An arginine at the end of a helix was the most distinctive residue of this site on the DNA primase/nucleoside triphosphatase C-terminal domain-containing protein from Eubacteriales. Glutamates, a leucine and a phenylalanine lay along the same helix, offering an antibody Fv both charged and nonpolar surface. All structures and outcomes described here were predicted, and none was measured.

Target sequence: MLNVNAIENDLYAKVCDGFAEYAEKRLIKYQSVLDFLRATDLKAIVNLTTGQVYELYVGFCESRGYEKLEHTVFSRTICECGFQTHHLIKTVNGKRKKNIYFTMW

Starting Fv: VH: EVQLVESGGGLVQPGGSLRLSCAASGFTFDYDIVHWVRQSPGKGLEWVARIVLGNGKTRYADSVKGRFTISADTSKNTAYLQMNSLRAEDTAIYYCSRADPYLFDALAYWGQGTLVTVSS VL: DIQMTQSPILLSASVGDRVTITCRASQDILPAVAWYQQRTNGSPRLLIYSSSNLQSGVPSRFSGSRSGTDFTLTISSLQPEDEADYYCQQNFRSPYTFGAGTKVEIK

In silico complex, binder last:
Amino acid sequence: MLNVNAIENDLYAKVCDGFAEYAEKRLIKYQSVLDFLRATDLKAIVNLTTGQVYELYVGFCESRGYEKLEHTVFSRTICECGFQTHHLIKTVNGKRKKNIYFTMW
Amino acid sequence: EVQLVESGGGLVQPGGSLRLSCAASGFTFDYDIVHWVRQSPGKGLEWVARIVLGNGKTRYADSVKGRFTISADTSKNTAYLQMNSLRAEDTAIYYCSRADPYLFDALAYWGQGTLVTVSS
Amino acid sequence: DIQMTQSPILLSASVGDRVTITCRASQDILPAVAWYQQRTNGSPRLLIYSSSNLQSGVPSRFSGSRSGTDFTLTISSLQPEDEADYYCQQNFRSPYTFGAGTKVEIK
Repeated sequence: MLNVNAIENDLYAKVCDGFAEYAEKRLIKYQSVLDFLRATDLKAIVNLTTGQVYELYVGFCESRGYEKLEHTVFSRTICECGFQTHHLIKTVNGKRKKNIYFTMW
Repeated sequence: EVQLVESGGGLVQPGGSLRLSCAASGFTFDYDIVHWVRQSPGKGLEWVARIVLGNGKTRYADSVKGRFTISADTSKNTAYLQMNSLRAEDTAIYYCSRADPYLFDALAYWGQGTLVTVSS
Repeated sequence: DIQMTQSPILLSASVGDRVTITCRASQDILPAVAWYQQRTNGSPRLLIYSSSNLQSGVPSRFSGSRSGTDFTLTISSLQPEDEADYYCQQNFRSPYTFGAGTKVEIK
């Protein structure tokens, strides 16, 4: 059986190493998303639904006075940083629920 | 090495005005976010306002909108809170604080506070 | 506005005890909660950010957790220097509201 935690940790390190380079290339156009990714722990991103991650990003923009991107543009930008989206079943408040999550595989 | 020092507190009558200062030292952030938070025996800690130094954008608690103005002078590394039309319920210790961008804008740095008393 | 309901208001415990302080948010705020300590005559000091991340320099006996809209601050083995007031704050949406505070006393 594959160790899912070990695989996720390896991808986490790779994504973090790539964020600085991605930020340089995208600095002018998508600054609010790049700053959000720098400020946010990867575990917070992968443990929330895509909608929840967007709502966290909205609050971040309010805190910093950024003009927020629309949800679809935000999600696309996140995926350009190496994330994908998948429907996953996770236990939420004791119940198994299917939602869309950002993943790195 | 980062320090925040509030000043300008004092005794003032209802309806009066007062300007608080928050002087920073230690180093300069291009994109600092400065908050004012006040503390009173009846209400505990209450968020008042914040300003983003890089773009000048502000937010206020409803209890102070229209009466208080947060501003900054980046050349002096200082933020201000102009308080007008003061009321007894504005009596509190006023803290300035800086958010840390790497701590998801949690309030990591706090001054010692300055007391504002609004009384006849 | 988002209300943060903190309990208990007063907690009296002995050195070595496990202490738990809770905050409930009036709506879903995801993990956007910070915890602060304020000793007598002191300024607030950040302990925990994003509900569960320990600030640098804070002793490891402090921890935070989230279950839905319920947030907890735990001190695993209370020390004399932990006698203080403790506050939660949400930073999900302005106004960035605080809980009413919990006074922790040593018996």

The prefixes H: and L: mark the antibody's heavy and light chains, and residues without a prefix belong to the target. Numbering is sequential along each chain and follows no antibody scheme. Each mutant was made from the current lead, initially the starting Fv.

## Mutant 1, L:L30I

The substitution L:L30I, in CDR-L1, was predicted to weaken binding greatly. L:Leu30 had rested against Gln52 and Leu56, whereas the mutant could not be placed reliably on the target. Isoleucine is just as nonpolar but branches closer to the backbone, a shape that may have fitted poorly in the loop as it then stood. The starting Fv remained the current lead.

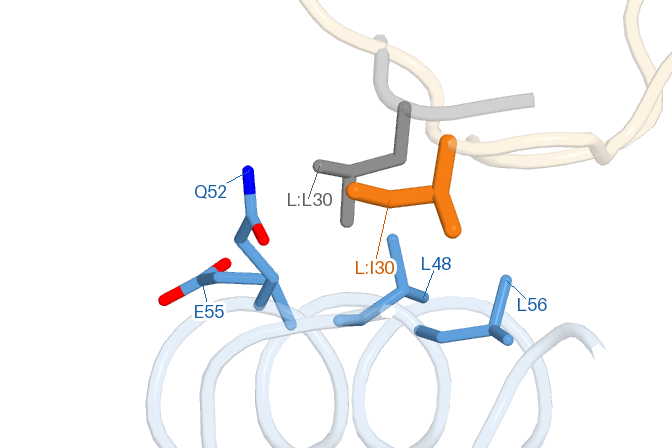
L:L30I is shown with the old side chain in gray, the new one in orange, and target residues Leu48, Gln52, Glu55 and Leu56 in blue. The close-ups each come from a single predicted structure, whose polar contacts are dashed; only those that persist from model to model count as bonds in the text.

## Mutant 2, L:Y96W

With L:Y96W, in CDR-L3, the modelled interface improved. The tyrosine had only grazed Glu62 and Ser63, but tryptophan packed against both, and H:Arg59 added packing to its salt bridge with Glu62. The larger indole ring probably filled space that the phenol had left open. This mutant became the current lead.

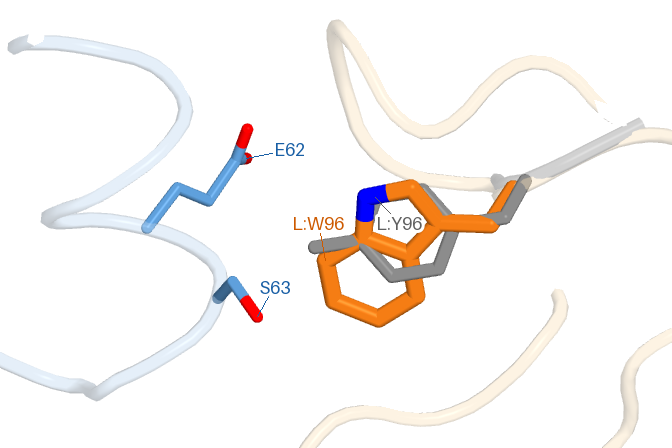
L:Y96W is shown beside target residues Glu62 and Ser63.

## Mutant 3, H:R50Y with L:L30Q and L:N53H

The combination of H:R50Y, L:L30Q and L:N53H scored far below the current lead and was dropped. In CDR-H2, H:Arg50 had hydrogen-bonded to the backbone of Glu62 and Ser63. L:Leu30 had covered Gln52 and Leu56, while L:Asn53 in CDR-L2 had just reached Asp41. No dependable complex emerged. Removing arginine's hydrogen-bond donors or making a nonpolar contact polar could each have been costly, but the effects could not be separated.

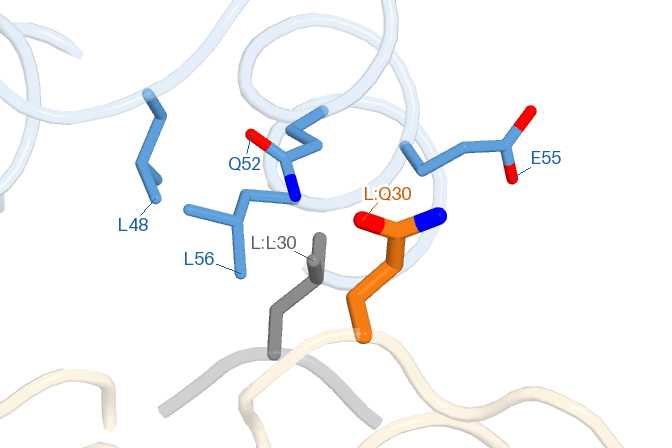
L:L30Q is shown with target residues Leu48, Gln52, Glu55 and Leu56.

## Mutant 4, L:L30Q with L:R93L

A mutant carrying L:L30Q and L:R93L was predicted to bind much worse, and its position on the target was uncertain. L:Arg93 in CDR-L3 had formed a salt bridge with Glu55, hydrogen-bonded to its backbone and lain against Val58. A leucine side chain could supply neither polar interaction, although the glutamine at L:30 may also have contributed. Neither substitution was kept.

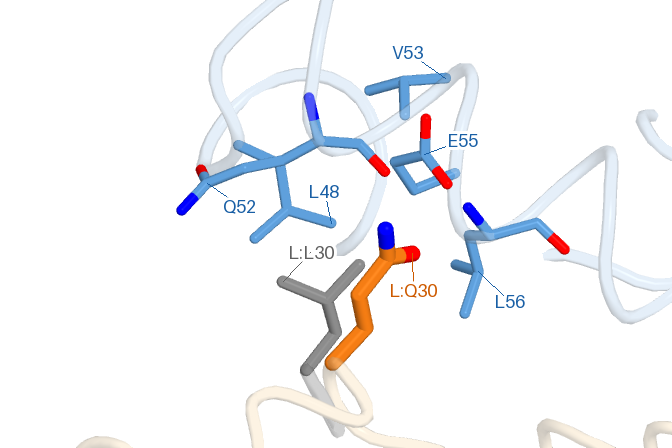
L:L30Q, with the mutant overlaid on the earlier design's pose, is shown near target residues Leu48, Gln52, Val53, Glu55 and Leu56.

## Mutant 5, L:F92V

The modelled interface deteriorated sharply with L:F92V, in CDR-L3. The phenyl ring had lain across Glu55 and Leu56, and without it no trustworthy binding mode was found. Valine was presumably too short to cover the same stretch of helix, so L:Phe92 stayed.

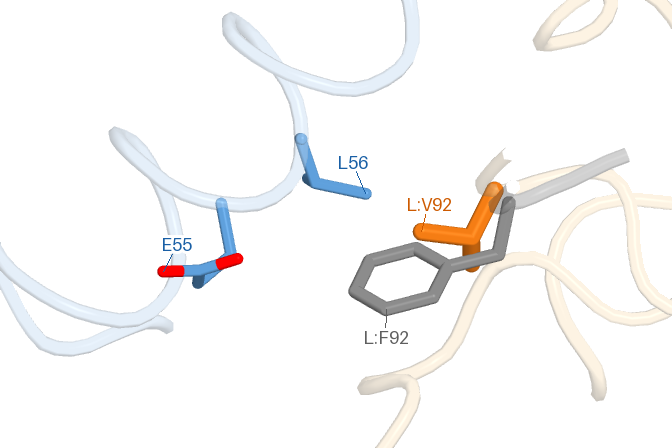
L:F92V is shown next to target residues Glu55 and Leu56.

## Mutant 6, H:N55D with H:D105Q

Together, H:N55D and H:D105Q were predicted to weaken binding severely and were set aside. H:Asn55 in CDR-H2 had hydrogen-bonded to the backbone of Arg64. H:Asp105 in CDR-H3 had packed and paired its charge with that arginine, and had also hydrogen-bonded to Ser63. Aspartate lacks asparagine's donor group, and glutamine is neutral and longer than aspartate. With the complex poorly defined, neither change could be singled out.

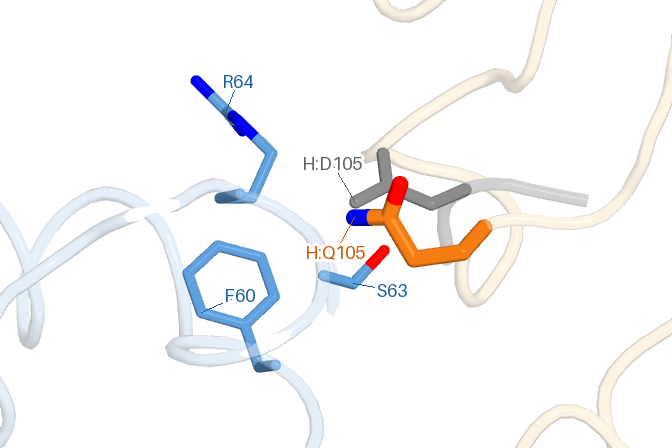
H:D105Q is shown with target residues Phe60, Ser63 and Arg64.

## Mutant 7, L:R93K

The L:R93K mutant scored far below the current lead and gave no reliable placement. Lysine preserved the positive charge, which suggested that charge alone was insufficient opposite Glu55. Arginine's longer reach and flat guanidinium group may have been needed to engage both the side chain and backbone of Glu55 while resting on Val58. L:Arg93 was retained.

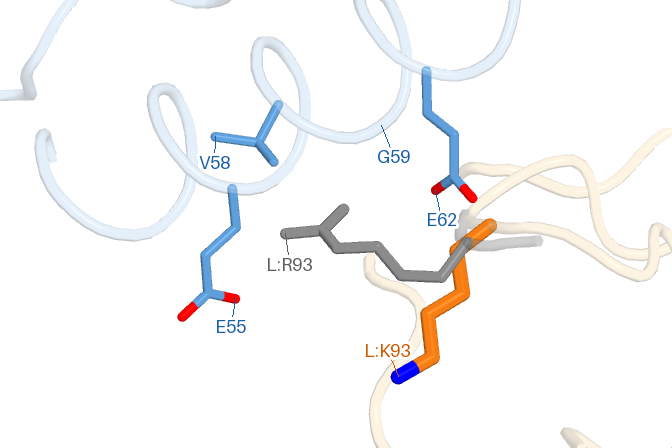
L:R93K is shown alongside target residues Glu55, Val58, Gly59 and Glu62.

## Mutant 8, H:R59Q with H:D105N and L:L30F

With H:R59Q, H:D105N and L:L30F, the Fv was predicted to bind far worse, and the current lead stood. The substitutions removed the charges that had paired H:Arg59, in CDR-H2, with Glu62 and H:Asp105 with Arg64. They also put a bulky ring where leucine had met Gln52 and Leu56. The model was too uncertain to show which mattered most.

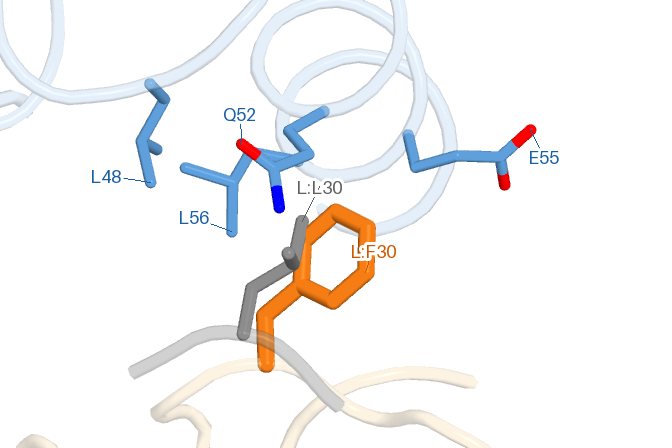
L:L30F is shown with target residues Leu48, Gln52, Glu55 and Leu56.

## Mutant 9, H:F104Q with L:S94T

The modelled interface deteriorated when H:F104Q was paired with L:S94T, and the pair was discarded. H:Phe104 in CDR-H3 had nestled among Phe36, Ala39, Leu56 and Phe60, a hydrophobic patch formed by two helices. Glutamine traded that packing for a hydrogen bond to the backbone of Ala39. In CDR-L3, L:Thr94 kept serine's hydrogen bonds to Glu62 and added packing there.

Elsewhere, H:Pro101 lost its backbone hydrogen bond to Arg64, L:Phe92 its packing with Leu56, and L:Trp96 its packing with Glu62. Loss of the ring seemed the likelier cause, though this mutant did not isolate it.

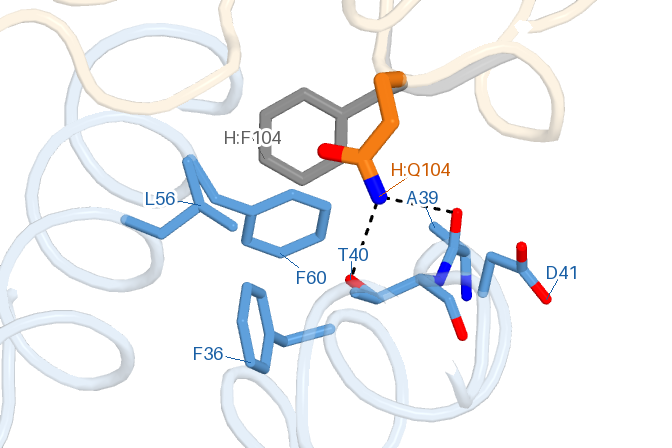
H:F104Q is shown among target residues Phe36, Ala39, Thr40, Asp41, Leu56 and Phe60.

## Mutant 10, H:F104I

H:F104I was predicted to weaken binding. Where phenylalanine had sat snugly in the hydrophobic patch, isoleucine only brushed Ala39, Thr40 and Phe60. The hydrogen bond from H:Asn55 to Arg64 and the packing of L:Trp96 against Glu62 also disappeared. The patch appeared to call for the size and flatness of a ring as well as nonpolar character, and H:Phe104 remained.

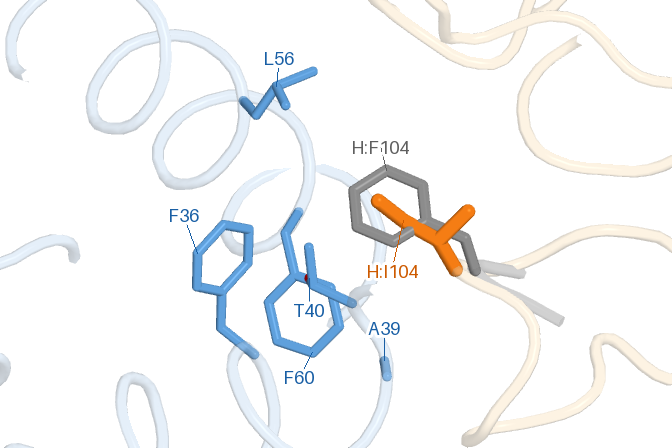
H:F104I is shown among target residues Phe36, Ala39, Thr40, Leu56 and Phe60.

## Mutant 11, H:D105H with L:R93G and L:S94G

The mutant combining H:D105H, L:R93G and L:S94G scored far below the current lead and went no further. Histidine replaced the acidic partner of Arg64, while the glycines removed side chains that had held Glu55 and Glu62 and may have loosened CDR-L3. No clear arrangement on the target was obtained, leaving each substitution's share unknown.

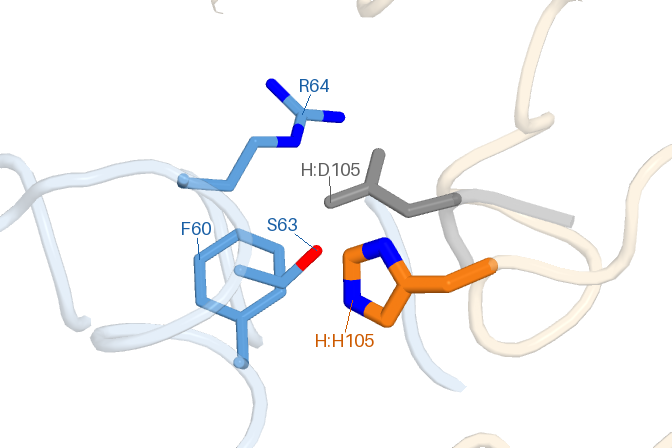
H:D105H is shown with target residues Phe60, Ser63 and Arg64.

## Mutant 12, H:D105N

On its own, H:D105N left predicted binding about the same. Asparagine packed against Ser63 and Arg64 without aspartate's hydrogen bond or salt bridge. Around it, H:Asn55 moved its hydrogen bond from the backbone of Arg64 to that of Gly65, and H:Pro101 exchanged its hydrogen bond to Arg64 for packing. H:Tyr102 met Arg38, and H:Arg50 released Ser63.

The salt bridge thus seemed dispensable when side-chain size was preserved, and this substitution alone was unlikely to explain mutant 8. The current lead kept its aspartate.

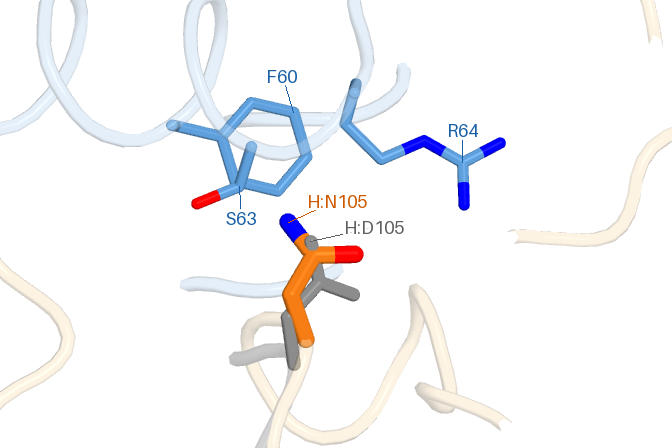
H:D105N is shown beside target residues Phe60, Ser63 and Arg64.

## Mutant 13, H:I33V with H:G54Y

Pairing H:I33V in CDR-H1 with H:G54Y in CDR-H2 was predicted to strengthen binding. Valine maintained isoleucine's packing against Arg64. The glycine had made no lasting contact, whereas tyrosine reached the backbone of Gly65, just beyond the helix, and formed a hydrogen bond.

H:Asn55 also shifted its hydrogen bond from Arg64 to Gly65, and H:Pro101 and H:Tyr102 gained packing with Arg64 and Arg38, respectively. H:Arg50 lost its bond to Ser63, and H:Lys57 its packing with Gly65. Tyrosine's reach offered a plausible explanation, but neither substitution was tested alone. Both passed into the current lead.

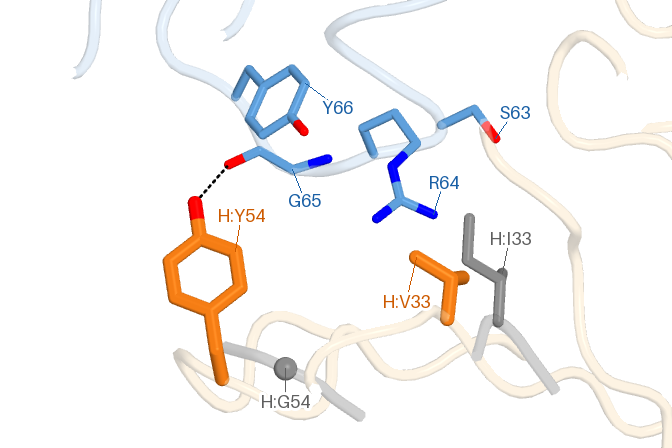
H:I33V and H:G54Y are shown with target residues Ser63, Arg64, Gly65 and Tyr66.

## Mutant 14, L:N53W

The L:N53W mutant was predicted to bind worse and was not retained. Tryptophan packed against Asp41, which asparagine had only skimmed, and H:Val52 gained contact with Gly65. These added contacts did not explain the result. One possibility was that the ring shielded the carboxylate from water without supplying a polar partner.

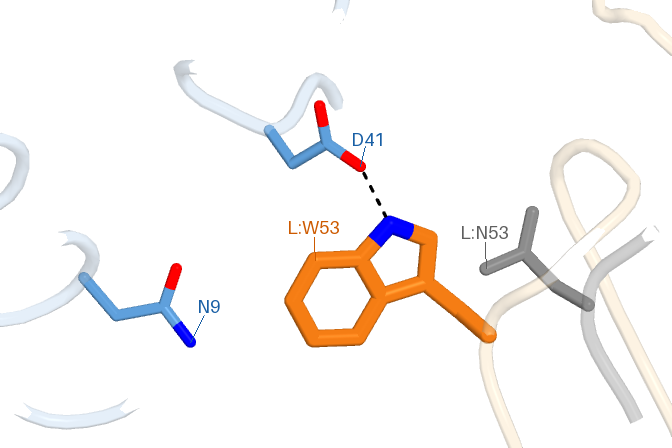
L:N53W is shown near target residues Asn9 and Asp41.

## Mutant 15, H:A99I with L:L30I and L:P31I

With H:A99I, L:L30I and L:P31I, the modelled interface improved, and this mutant became the current lead. In CDR-H3, H:Ile99 packed against Arg64, where alanine had made no consistent contact. In CDR-L1, L:Ile30 retained Gln52 and Leu56, L:Ile31 retained proline's contact with Leu56, and both reached Leu48.

H:Arg50 regained its hydrogen bond to Ser63, and H:Lys57 packed against Gly65 and bonded to its backbone as H:Tyr54 and H:Asn55 lost their bonds there. H:Val33 no longer packed against Arg64.

Broader nonpolar coverage may have produced the gain, but no single substitution could be credited. L:L30I had scored very poorly in mutant 1, so its effect evidently depended on context. Replacing the adjacent proline perhaps let the loop accommodate it.

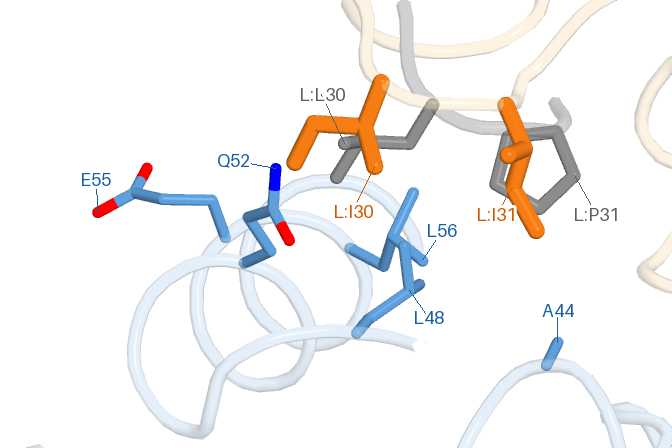
L:L30I and L:P31I are shown with target residues Ala44, Leu48, Gln52, Glu55 and Leu56.

## Mutant 16, L:S94T

The L:S94T mutant scored about level with the current lead. Like serine in this background, threonine packed against Glu62 and hydrogen-bonded to it through the binder's backbone. It added a side-chain hydrogen bond without evident benefit, and serine was kept. This tolerance pointed further toward H:F104Q as the costly change in mutant 9.

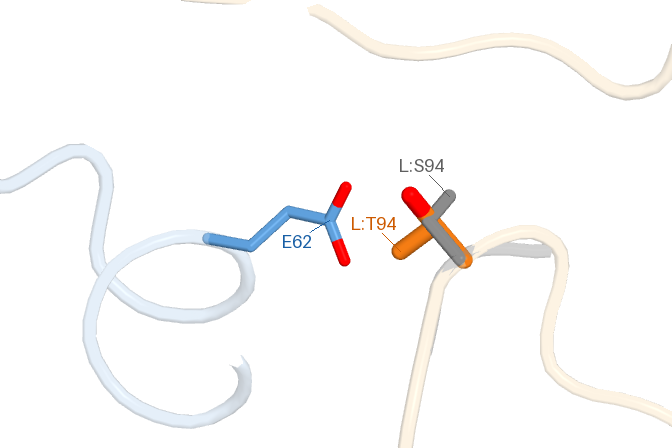
L:S94T is shown next to target residue Glu62.

## Mutant 17, H:K57Q

H:K57Q, in CDR-H2, left predicted binding essentially unchanged. Glutamine reproduced lysine's packing and hydrogen bond at the Gly65 backbone, suggesting that this contact needed no positive charge. H:Pro101 recovered its backbone hydrogen bond to Arg64, while H:Arg59 lost its packing and salt bridge with Glu62. The substitution was not carried forward.

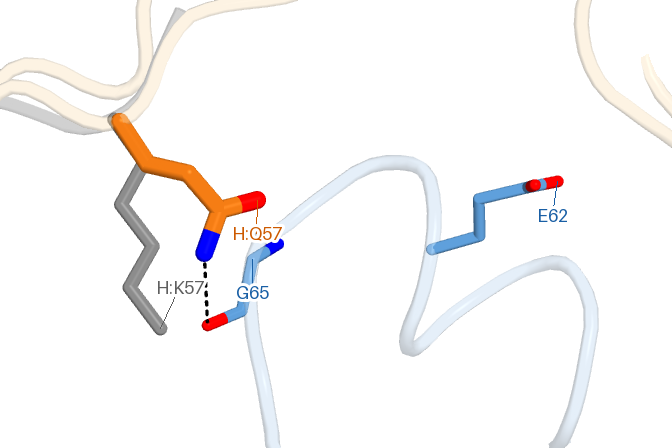
H:K57Q is shown with target residues Glu62 and Gly65.

## The final design and the preferences of the site

The best design overall was mutant 15, which carried H:I33V, H:G54Y, H:A99I, L:L30I, L:P31I and L:Y96W. It was predicted to bind far better than the starting Fv, and its interface was modelled with confidence.

Final Fv: VH: EVQLVESGGGLVQPGGSLRLSCAASGFTFDYDVVHWVRQSPGKGLEWVARIVLYNGKTRYADSVKGRFTISADTSKNTAYLQMNSLRAEDTAIYYCSRIDPYLFDALAYWGQGTLVTVSS VL: DIQMTQSPILLSASVGDRVTITCRASQDIIIAVAWYQQRTNGSPRLLIYSSSNLQSGVPSRFSGSRSGTDFTLTISSLQPEDEADYYCQQNFRSPWTFGAGTKVEIK

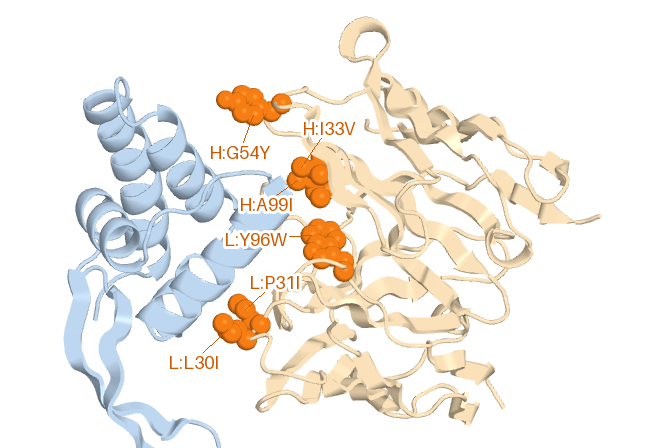
The whole final complex is shown with the target in pale blue, the binder in pale orange, and side chains that differ from the start as orange spheres.

On the nonpolar part of the site, the predictions favored phenylalanine at H:104, against Phe36 and Leu56, and at L:92, across Glu55 and Leu56. Smaller aliphatic replacements scored worse at both. Over Leu48 and Leu56 they favored aliphatic residues at L:30 and L:31, with isoleucine at L:30 succeeding only alongside other substitutions. Glutamine and phenylalanine at L:30 were tried only in combinations, all of which scored poorly.

On the polar part, they favored arginine at L:93 opposite Glu55, and tryptophan at L:96 with serine or threonine at L:94 near Glu62. Arginines at H:50 and H:59 also held Glu62, though neither was varied alone. Arg64 was best surrounded by aliphatic residues at H:52 and H:99 and a short polar residue at H:105, where asparagine had matched aspartate. At H:57, either lysine or glutamine served the backbone of Gly65.

The models argued against treating lysine as a stand-in for arginine at L:93, giving up either phenyl ring, or placing tryptophan at L:53, where the small asparagine ultimately hydrogen-bonded to Asp41.